Substitutions in a helical minibinder against a DUF768 protein

The binder covered a largely helical face of its target, a DUF768 domain-containing protein from Hyphomicrobiales. Aromatic and methionine side chains made up much of this surface, alongside polar and charged residues. The binder itself had 87 residues and met the target with three helices.

Target sequence: MNNAQMVKCFNEWMRRYIEEPGRFEAEFQSVNQFLADEADGREPTYGESCTALMQRIAEECPVG

Starting binder: SPEKVAELKSILKETKDLLVELFDIKISKIESPEVKERAEKLKELLVRLIDAVDNDAEKLDERGVINKPLEVFEKIKNKLKRLVRAA

Folding the sequences together gives this model.
């Protein structure tokens, strides 16, 4: 992916989160459910949940 | 591992600084005050996520799960460097 494509992808990602109220919260809830299912009910730390959300967000706009 | 905690906090600081720089560049180009405000709120939410990981770093280390955020945020930092450079 070249730099121009990377910028386009980030701009589109940013637009989605700005234009879709509640998208951020919905993704956080989904991540927490995924972590709970994977750990067989072990509750993730808040830092684990935030890391997983950031990873999911970064993967929605693959760069590099 | 105090070394891994320090490494994670350093990566998180660099990531946060790059994220703020990128968003400030993008927001400066937005004409609509309503869209600009929403972009500011998105920036703030992402900063709070990074701060939450930073505040939890010692616990992540104690639980033996600090390698994941080290890997994730190193990758995000490198992506943000490219985005800032291209901005």
């Amino acid at each position: 992916m070249n730099n121009a494509q990377m910028v386009k992808c980030f701009n589109e990602w940013m637009r989605r989160y700005i234009e879709e109220p509640g998208r951020f919260e919905a993704e956080f809830q989904s991540v927490n459910q995924f972590l709970a299912d994977e750990a067989d009910g072990r509750e993730p730390t808040y830092g684990e949940s935030c890391t997983a959300l950031m990873q999911r967000i970064a993967e929605e706009c693959p760069v590099g | 591992s105090p070394e891994k905690v320090a490494e994670l906090k350093s990566i998180l600081k660099e990531t946060k600084d790059l994220l703020v720089e990128l968003f400030d560049i993008k927001i400066s180009k937005i004409e609509s005050p309503e869209v600009k405000e929403r972009a500011e709120k998105l920036k703030e939410l992402l900063v709070r996520l990074i701060d939450a990981v930073d505040n939890d770093a010692e616990k992540l280390d104690e639980r033996g799960v600090i390698n994941k955020p080290l890997e994730v945020f190193e990758k995000i930092k490198n992506k943000l460097k490219r985005l800032v450079r291209a901005a």

Binder helix 1 initially lay against target Phe10 and Met14. Helix 2 ran from target Ile18 past Phe24 and Cys50 to Thr45, while helix 3 crossed target Thr51 and Met54 and reached Met6. All structures and binding effects here were computed, and only experiments could confirm them. Each candidate introduced binder substitutions into the current lead, the best design up to that point.

1. The candidate p.Leu46Phe/p.Val53Leu/p.Leu83Arg was inferior to the starting design by the score and was dropped. In helix 2, Leu46 had only grazed the target and Val53 had rested on target Cys50; in helix 3, Leu83 had covered target Met6, Val7 and Phe10. The candidate could not be placed reliably, so its contacts were unknown. Crowding along helix 2 or a charge on a nonpolar patch could each have contributed.

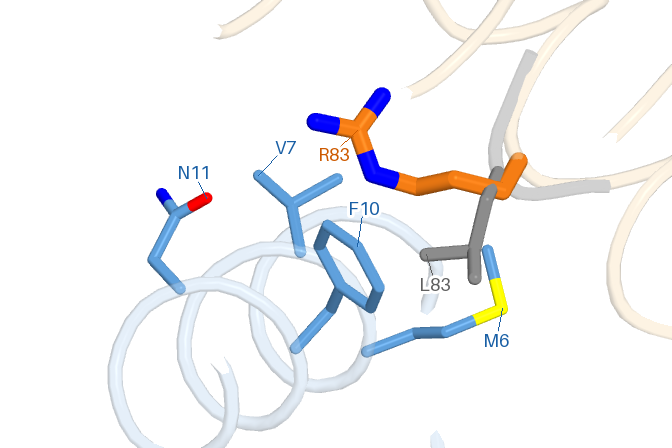
The p.Leu83Arg substitution overlaid on the earlier pose near target Met6, Val7 and Phe10, with the old side chain gray, the new one orange and target residues blue. These views use one predicted model apiece and draw its polar contacts as dashes; only those that persist from model to model count as bonds in the text.

2. With p.Lys26Tyr/p.Ala52Leu/p.Asp56Arg, the modelled interaction got much weaker, and no dependable binding arrangement emerged. Lys26 in helix 1 had touched target Phe10 and Met14 and hydrogen-bonded to Asn11. In helix 2, Ala52 had met target Tyr46, while Asp56 had hydrogen-bonded to target Thr45 and the Gly47 backbone. Arginine cannot replace a carboxylate as a hydrogen-bond acceptor, which offered one explanation, although all three positions also gained bulk.

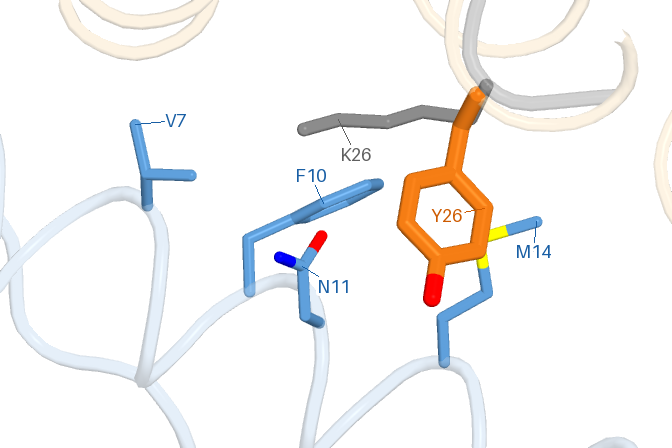
The p.Lys26Tyr substitution overlaid on the earlier pose, with target Phe10, Asn11 and Met14.

3. Near the end of helix 3, p.Arg85Glu left the score essentially unchanged. Arg85 had only brushed target Asn3, and the glutamate found no consistent partner, so the charge reversal was probably too peripheral to matter. Binder Lys68 gained a hydrogen bond to target Gln55, but the starting design remained the current lead.

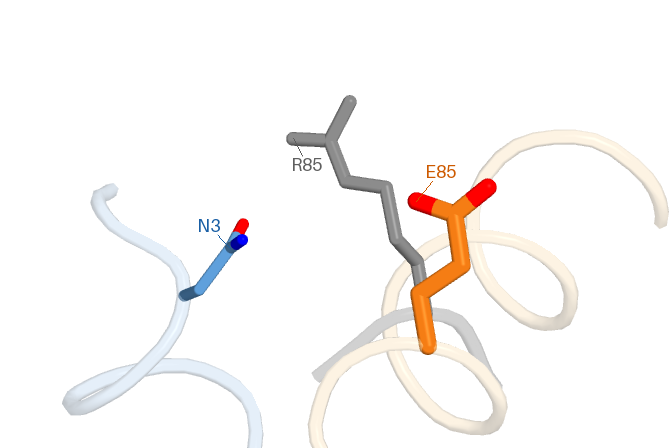
The p.Arg85Glu substitution beside target Asn3.

4. On its own, p.Val53Phe proved far inferior by the score. Valine had sat against target Cys50, whereas the phenylalanine candidate had no trustworthy placement. Since nothing else changed, the loss belonged to this position. Most likely, helix 2 approached the target too closely here to admit an aromatic ring.

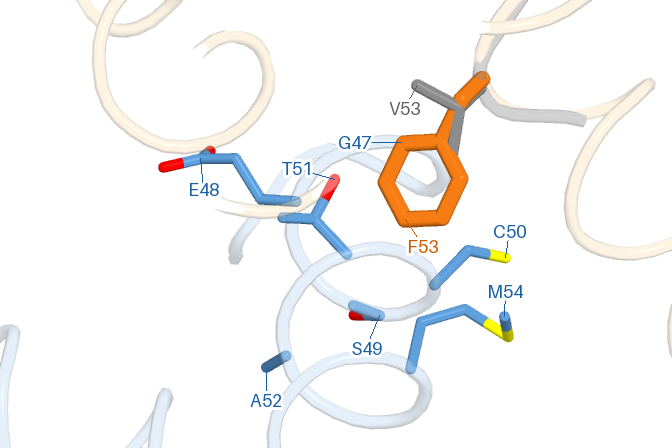
The p.Val53Phe substitution overlaid on the earlier pose, among target Gly47, Cys50, Thr51 and Met54.

5. Combining p.Ala52Val/p.Val53Tyr/p.Val65Tyr/p.Val72Thr made the modelled interaction much weaker. Ala52 and Val53 had contacted target Tyr46 and Cys50; in helix 3, Val65 had met target Glu48, and Val72 target Thr51 and Gln55. The new complex was too uncertain to interpret. Another ring at binder position 53 fitted the crowding explanation, though the other substitutions could have added to the loss.

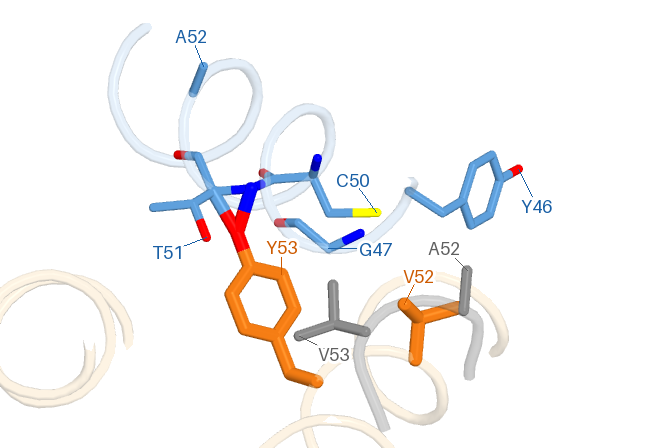
The p.Val53Tyr/p.Ala52Val substitutions with target Tyr46, Gly47 and Cys50.

6. The candidate p.Arg38Lys/p.Ala52Gly/p.Lys79Ile was superior by the score and became the current lead. In helix 2, Lys38 preserved arginine's contact with target Ile18, while Gly52 only skimmed target Tyr46, where alanine had rested. In helix 3, Ile79 exchanged lysine's hydrogen bond to the target Ala58 backbone for nonpolar contact with target Val63. Binder Leu42 also reached target Met14, and binder Leu49 target Phe28. The new hydrophobic contact or the room left by glycine may have helped, but neither was tested alone.

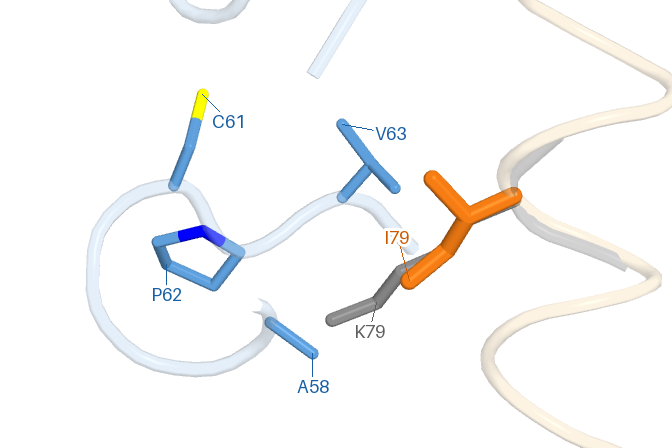
The p.Lys79Ile substitution near target Ala58, Pro62 and Val63.

7. The substitution p.Asp54Tyr made no appreciable difference to the score and was not kept. Neither side chain held a contact with the target, suggesting that this helix 2 position faced away from the interface. Elsewhere, binder Leu42 gained target Phe24, binder Leu49 lost target Phe28, and binder Arg63 hydrogen-bonded to the target Glu43 backbone.

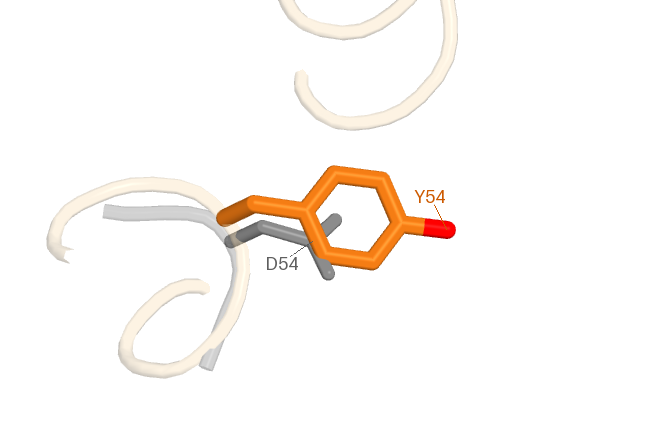
The p.Asp54Tyr substitution, with no target residue near enough to be drawn.

8. For p.Lys26Ala/p.Lys38Arg/p.Arg63Tyr, the modelled interaction stayed about as strong, and the current lead stood. Ala26 retained target Met14 but gave up Phe10 and the hydrogen bond to Asn11, while Arg38 still met target Ile18. At the end of helix 2, Tyr63 kept contact with target Thr45. Removing that arginine eliminated both a salt bridge to target Glu48 and a like charge near target Arg42, effects that may have offset each other.

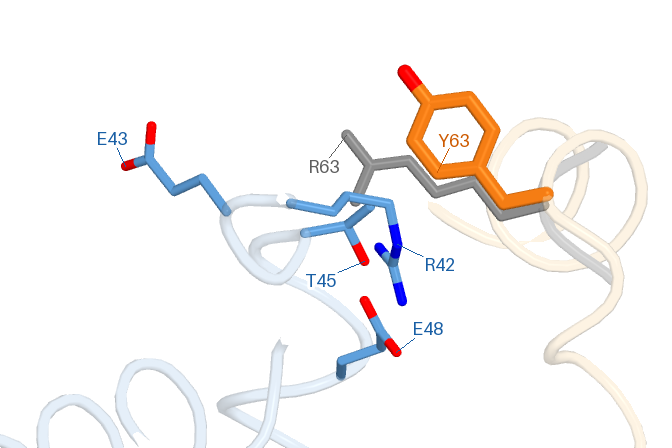
The p.Arg63Tyr substitution among target Arg42, Thr45 and Glu48.

9. In helix 1, p.Phe23Ile scored about level with the current lead and was set aside. The ring had lain against target Phe10 and Met14, which the smaller isoleucine scarcely reached. Binder Leu42 meanwhile picked up target Phe24. Either that compensated, or the ring contributed less than its contacts suggested.

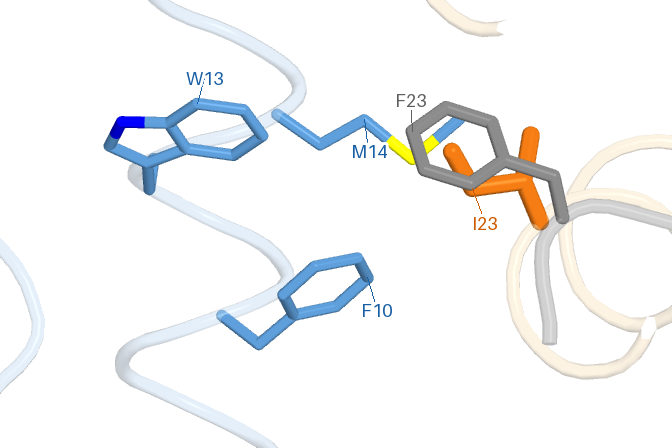
The p.Phe23Ile substitution with target Phe10, Trp13 and Met14.

10. With p.Leu45Lys in helix 2, the modelled interaction got stronger, giving a new current lead. Leucine had contacted target Phe24; lysine maintained that contact and added a salt bridge to target Glu25. Its hydrocarbon stem and charged tip apparently suited a spot where an aromatic residue adjoined an acidic one. The gain came even though binder Arg63 lost its salt bridge to target Glu48 in this model.

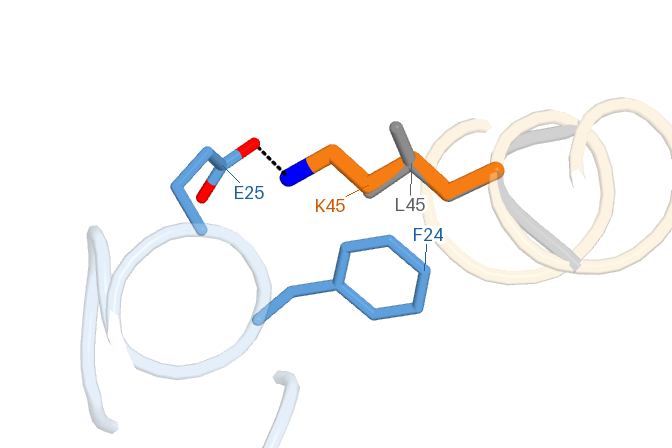
The p.Leu45Lys substitution beside target Phe24 and Glu25.

11. Next, p.Lys26Ala/p.Val35Asp/p.Leu49Ala/p.Ile76Val was superior by the score, and all four substitutions were carried forward. Ala26 again kept only target Met14, and Asp35 in helix 2 engaged target Ile18, which valine had been merely grazing. Leu49 had spanned target Phe24, Phe28, Cys50, Leu53 and Met54, but alanine retained just Cys50. In helix 3, Val76 had looser contact than isoleucine with target Met54 and Ala58. These mostly reduced contacts did not explain the gain. Perhaps smaller side chains let the helices settle differently, since binder Phe23, Val72 and Ala86 gained target Trp13, Met54 and Asn3, respectively.

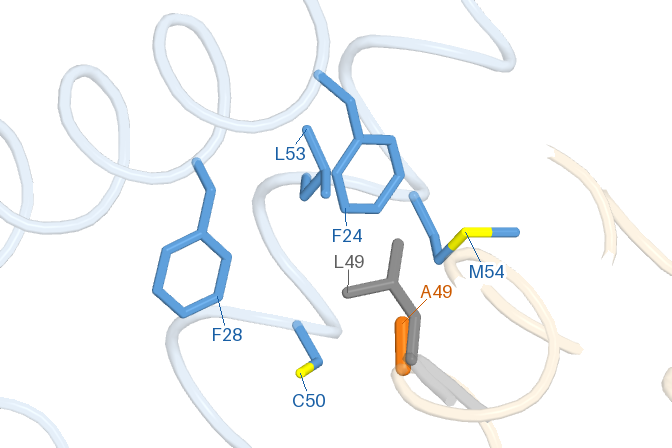
The p.Leu49Ala substitution among target Phe24, Phe28, Cys50, Leu53 and Met54.

12. The score for p.Ala49Arg/p.Lys59Phe/p.Val72Ile/p.Arg82Lys was comparable to that of the current lead, which stayed in place. Arg49 reached beyond target Cys50 to Phe24, Phe28 and Tyr46 and formed a salt bridge with Glu25. However, binder Lys45 lost its bridge to that same glutamate, so one ion pair may simply have replaced another. Phe59 and Ile72 kept their predecessors' partners, while Lys82 lost arginine's hydrogen bond to the target Met1 backbone.

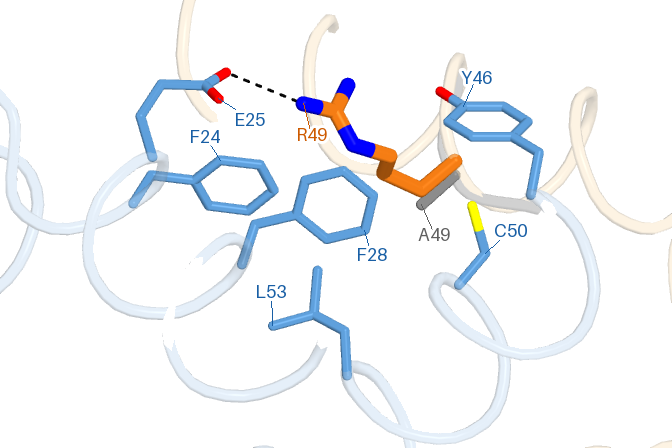
The p.Ala49Arg substitution with target Phe24, Glu25, Phe28, Tyr46 and Cys50.

13. The candidate p.Phe23Met/p.Lys45Tyr/p.Val72Tyr/p.Val76Phe came out far inferior by the score. Met23 lost target Trp13, and Tyr45 replaced the salt bridge to target Glu25 with a hydrogen bond. Tyr72 left target Thr51 and hydrogen-bonded to the Met54 backbone, while Phe76 leaned on that methionine more fully than valine had. Binder Lys68 also lost its bond to target Gln55. Two new rings may have disturbed the seating of helix 3, but their effect could not be separated from the other changes.

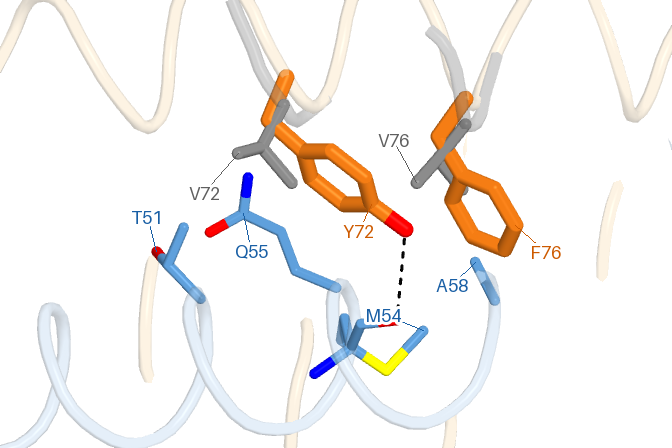
The p.Val72Tyr/p.Val76Phe substitutions near target Thr51, Met54, Gln55 and Ala58.

14. After p.Leu42Val/p.Val53Leu/p.Pro69Leu/p.Val76Met, the modelled interaction got much weaker, with no reliable geometry for the complex. Leu42 had rested on target Trp13 and Tyr17, Val53 on target Cys50, and Pro69 of helix 3 on target Thr51; Val76 had made only glancing contact. Enlarging binder position 53 was again a suspect, although a shorter side chain at 42 or either helix 3 substitution could also have hurt.

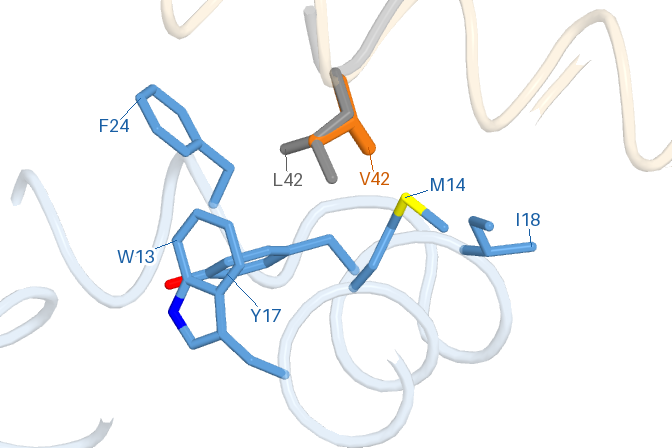
The p.Leu42Val substitution with target Trp13, Met14, Tyr17 and Phe24.

15. By the score, p.Leu22Phe/p.Phe23Leu/p.Val76Ile was inferior to the current lead. In helix 1, Phe22 contacted target Phe10 as leucine had, but Leu23 lost target Trp13 and Met14, and binder Ala26 also lost that methionine. Ile76 regained firmer contact with target Met54 and Ala58, while binder Val72 parted from target Met54. Poorer coverage by helix 1 was a possible cause, though the earlier tolerance of isoleucine at 23 argued against blaming the loss of that ring alone.

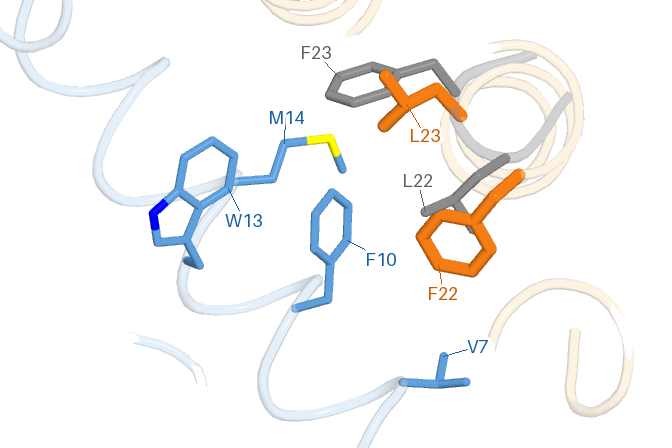
The p.Phe23Leu/p.Leu22Phe substitutions beside target Phe10, Trp13 and Met14.

16. With p.Lys68Arg in helix 3, the modelled interaction held steady, and the substitution was not adopted. Both side chains hydrogen-bonded to target Gln55, so either long, basic donor seemed adequate. Binder Leu42 regained target Met14 without evident benefit.

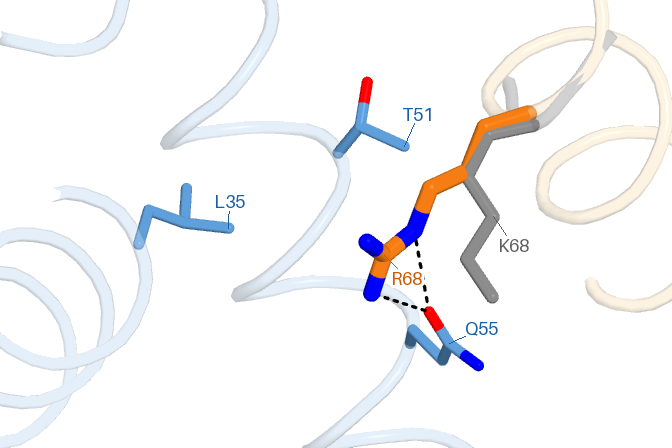
The p.Lys68Arg substitution near target Leu35, Thr51 and Gln55.

The best design was candidate 11, which was far superior to the start by the score and had a confidently predicted interface. It carried p.Lys26Ala/p.Val35Asp/p.Arg38Lys/p.Leu45Lys/p.Leu49Ala/p.Ala52Gly/p.Ile76Val/p.Lys79Ile.

Final binder: SPEKVAELKSILKETKDLLVELFDIAISKIESPEDKEKAEKLKEKLVRAIDGVDNDAEKLDERGVINKPLEVFEKVKNILKRLVRAA

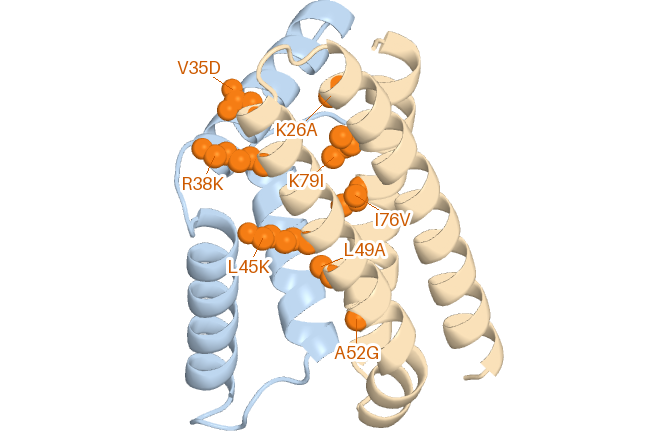
The whole final complex, with the target pale blue, the binder pale orange and side chains that differ from the start as orange spheres.

Overall, the predictions favored a closely fitting nonpolar interface with well-placed polar partners. Binder Leu22, Phe23, Leu42 and Leu83 covered the target's hydrophobic stretch of Met6, Phe10, Trp13, Met14 and Tyr17, while binder Pro69, Val72 and Phe73 covered the area around target Thr51 and Met54. The clearest preferences were a compact valine at binder position 53, against target Cys50, and a lysine at 45, serving both target Phe24 and Glu25. Binder Asp56 supplied hydrogen bonds to target Thr45 and Gly47, and either lysine or arginine at 68 suited target Gln55. Small residues at binder positions 26, 49, 52 and 76, aspartate at 35 and isoleucine at 79 were favored only as parts of combinations.

The main thing to avoid was extra bulk at binder position 53, since every candidate with it had weaker predicted binding. Combinations that enlarged position 52, replaced Asp56 or Leu83 with arginine, or put rings at 72 and 76 were also disfavored, while single substitutions at binder positions 54 and 85, which had little or no target contact, offered no predicted gain.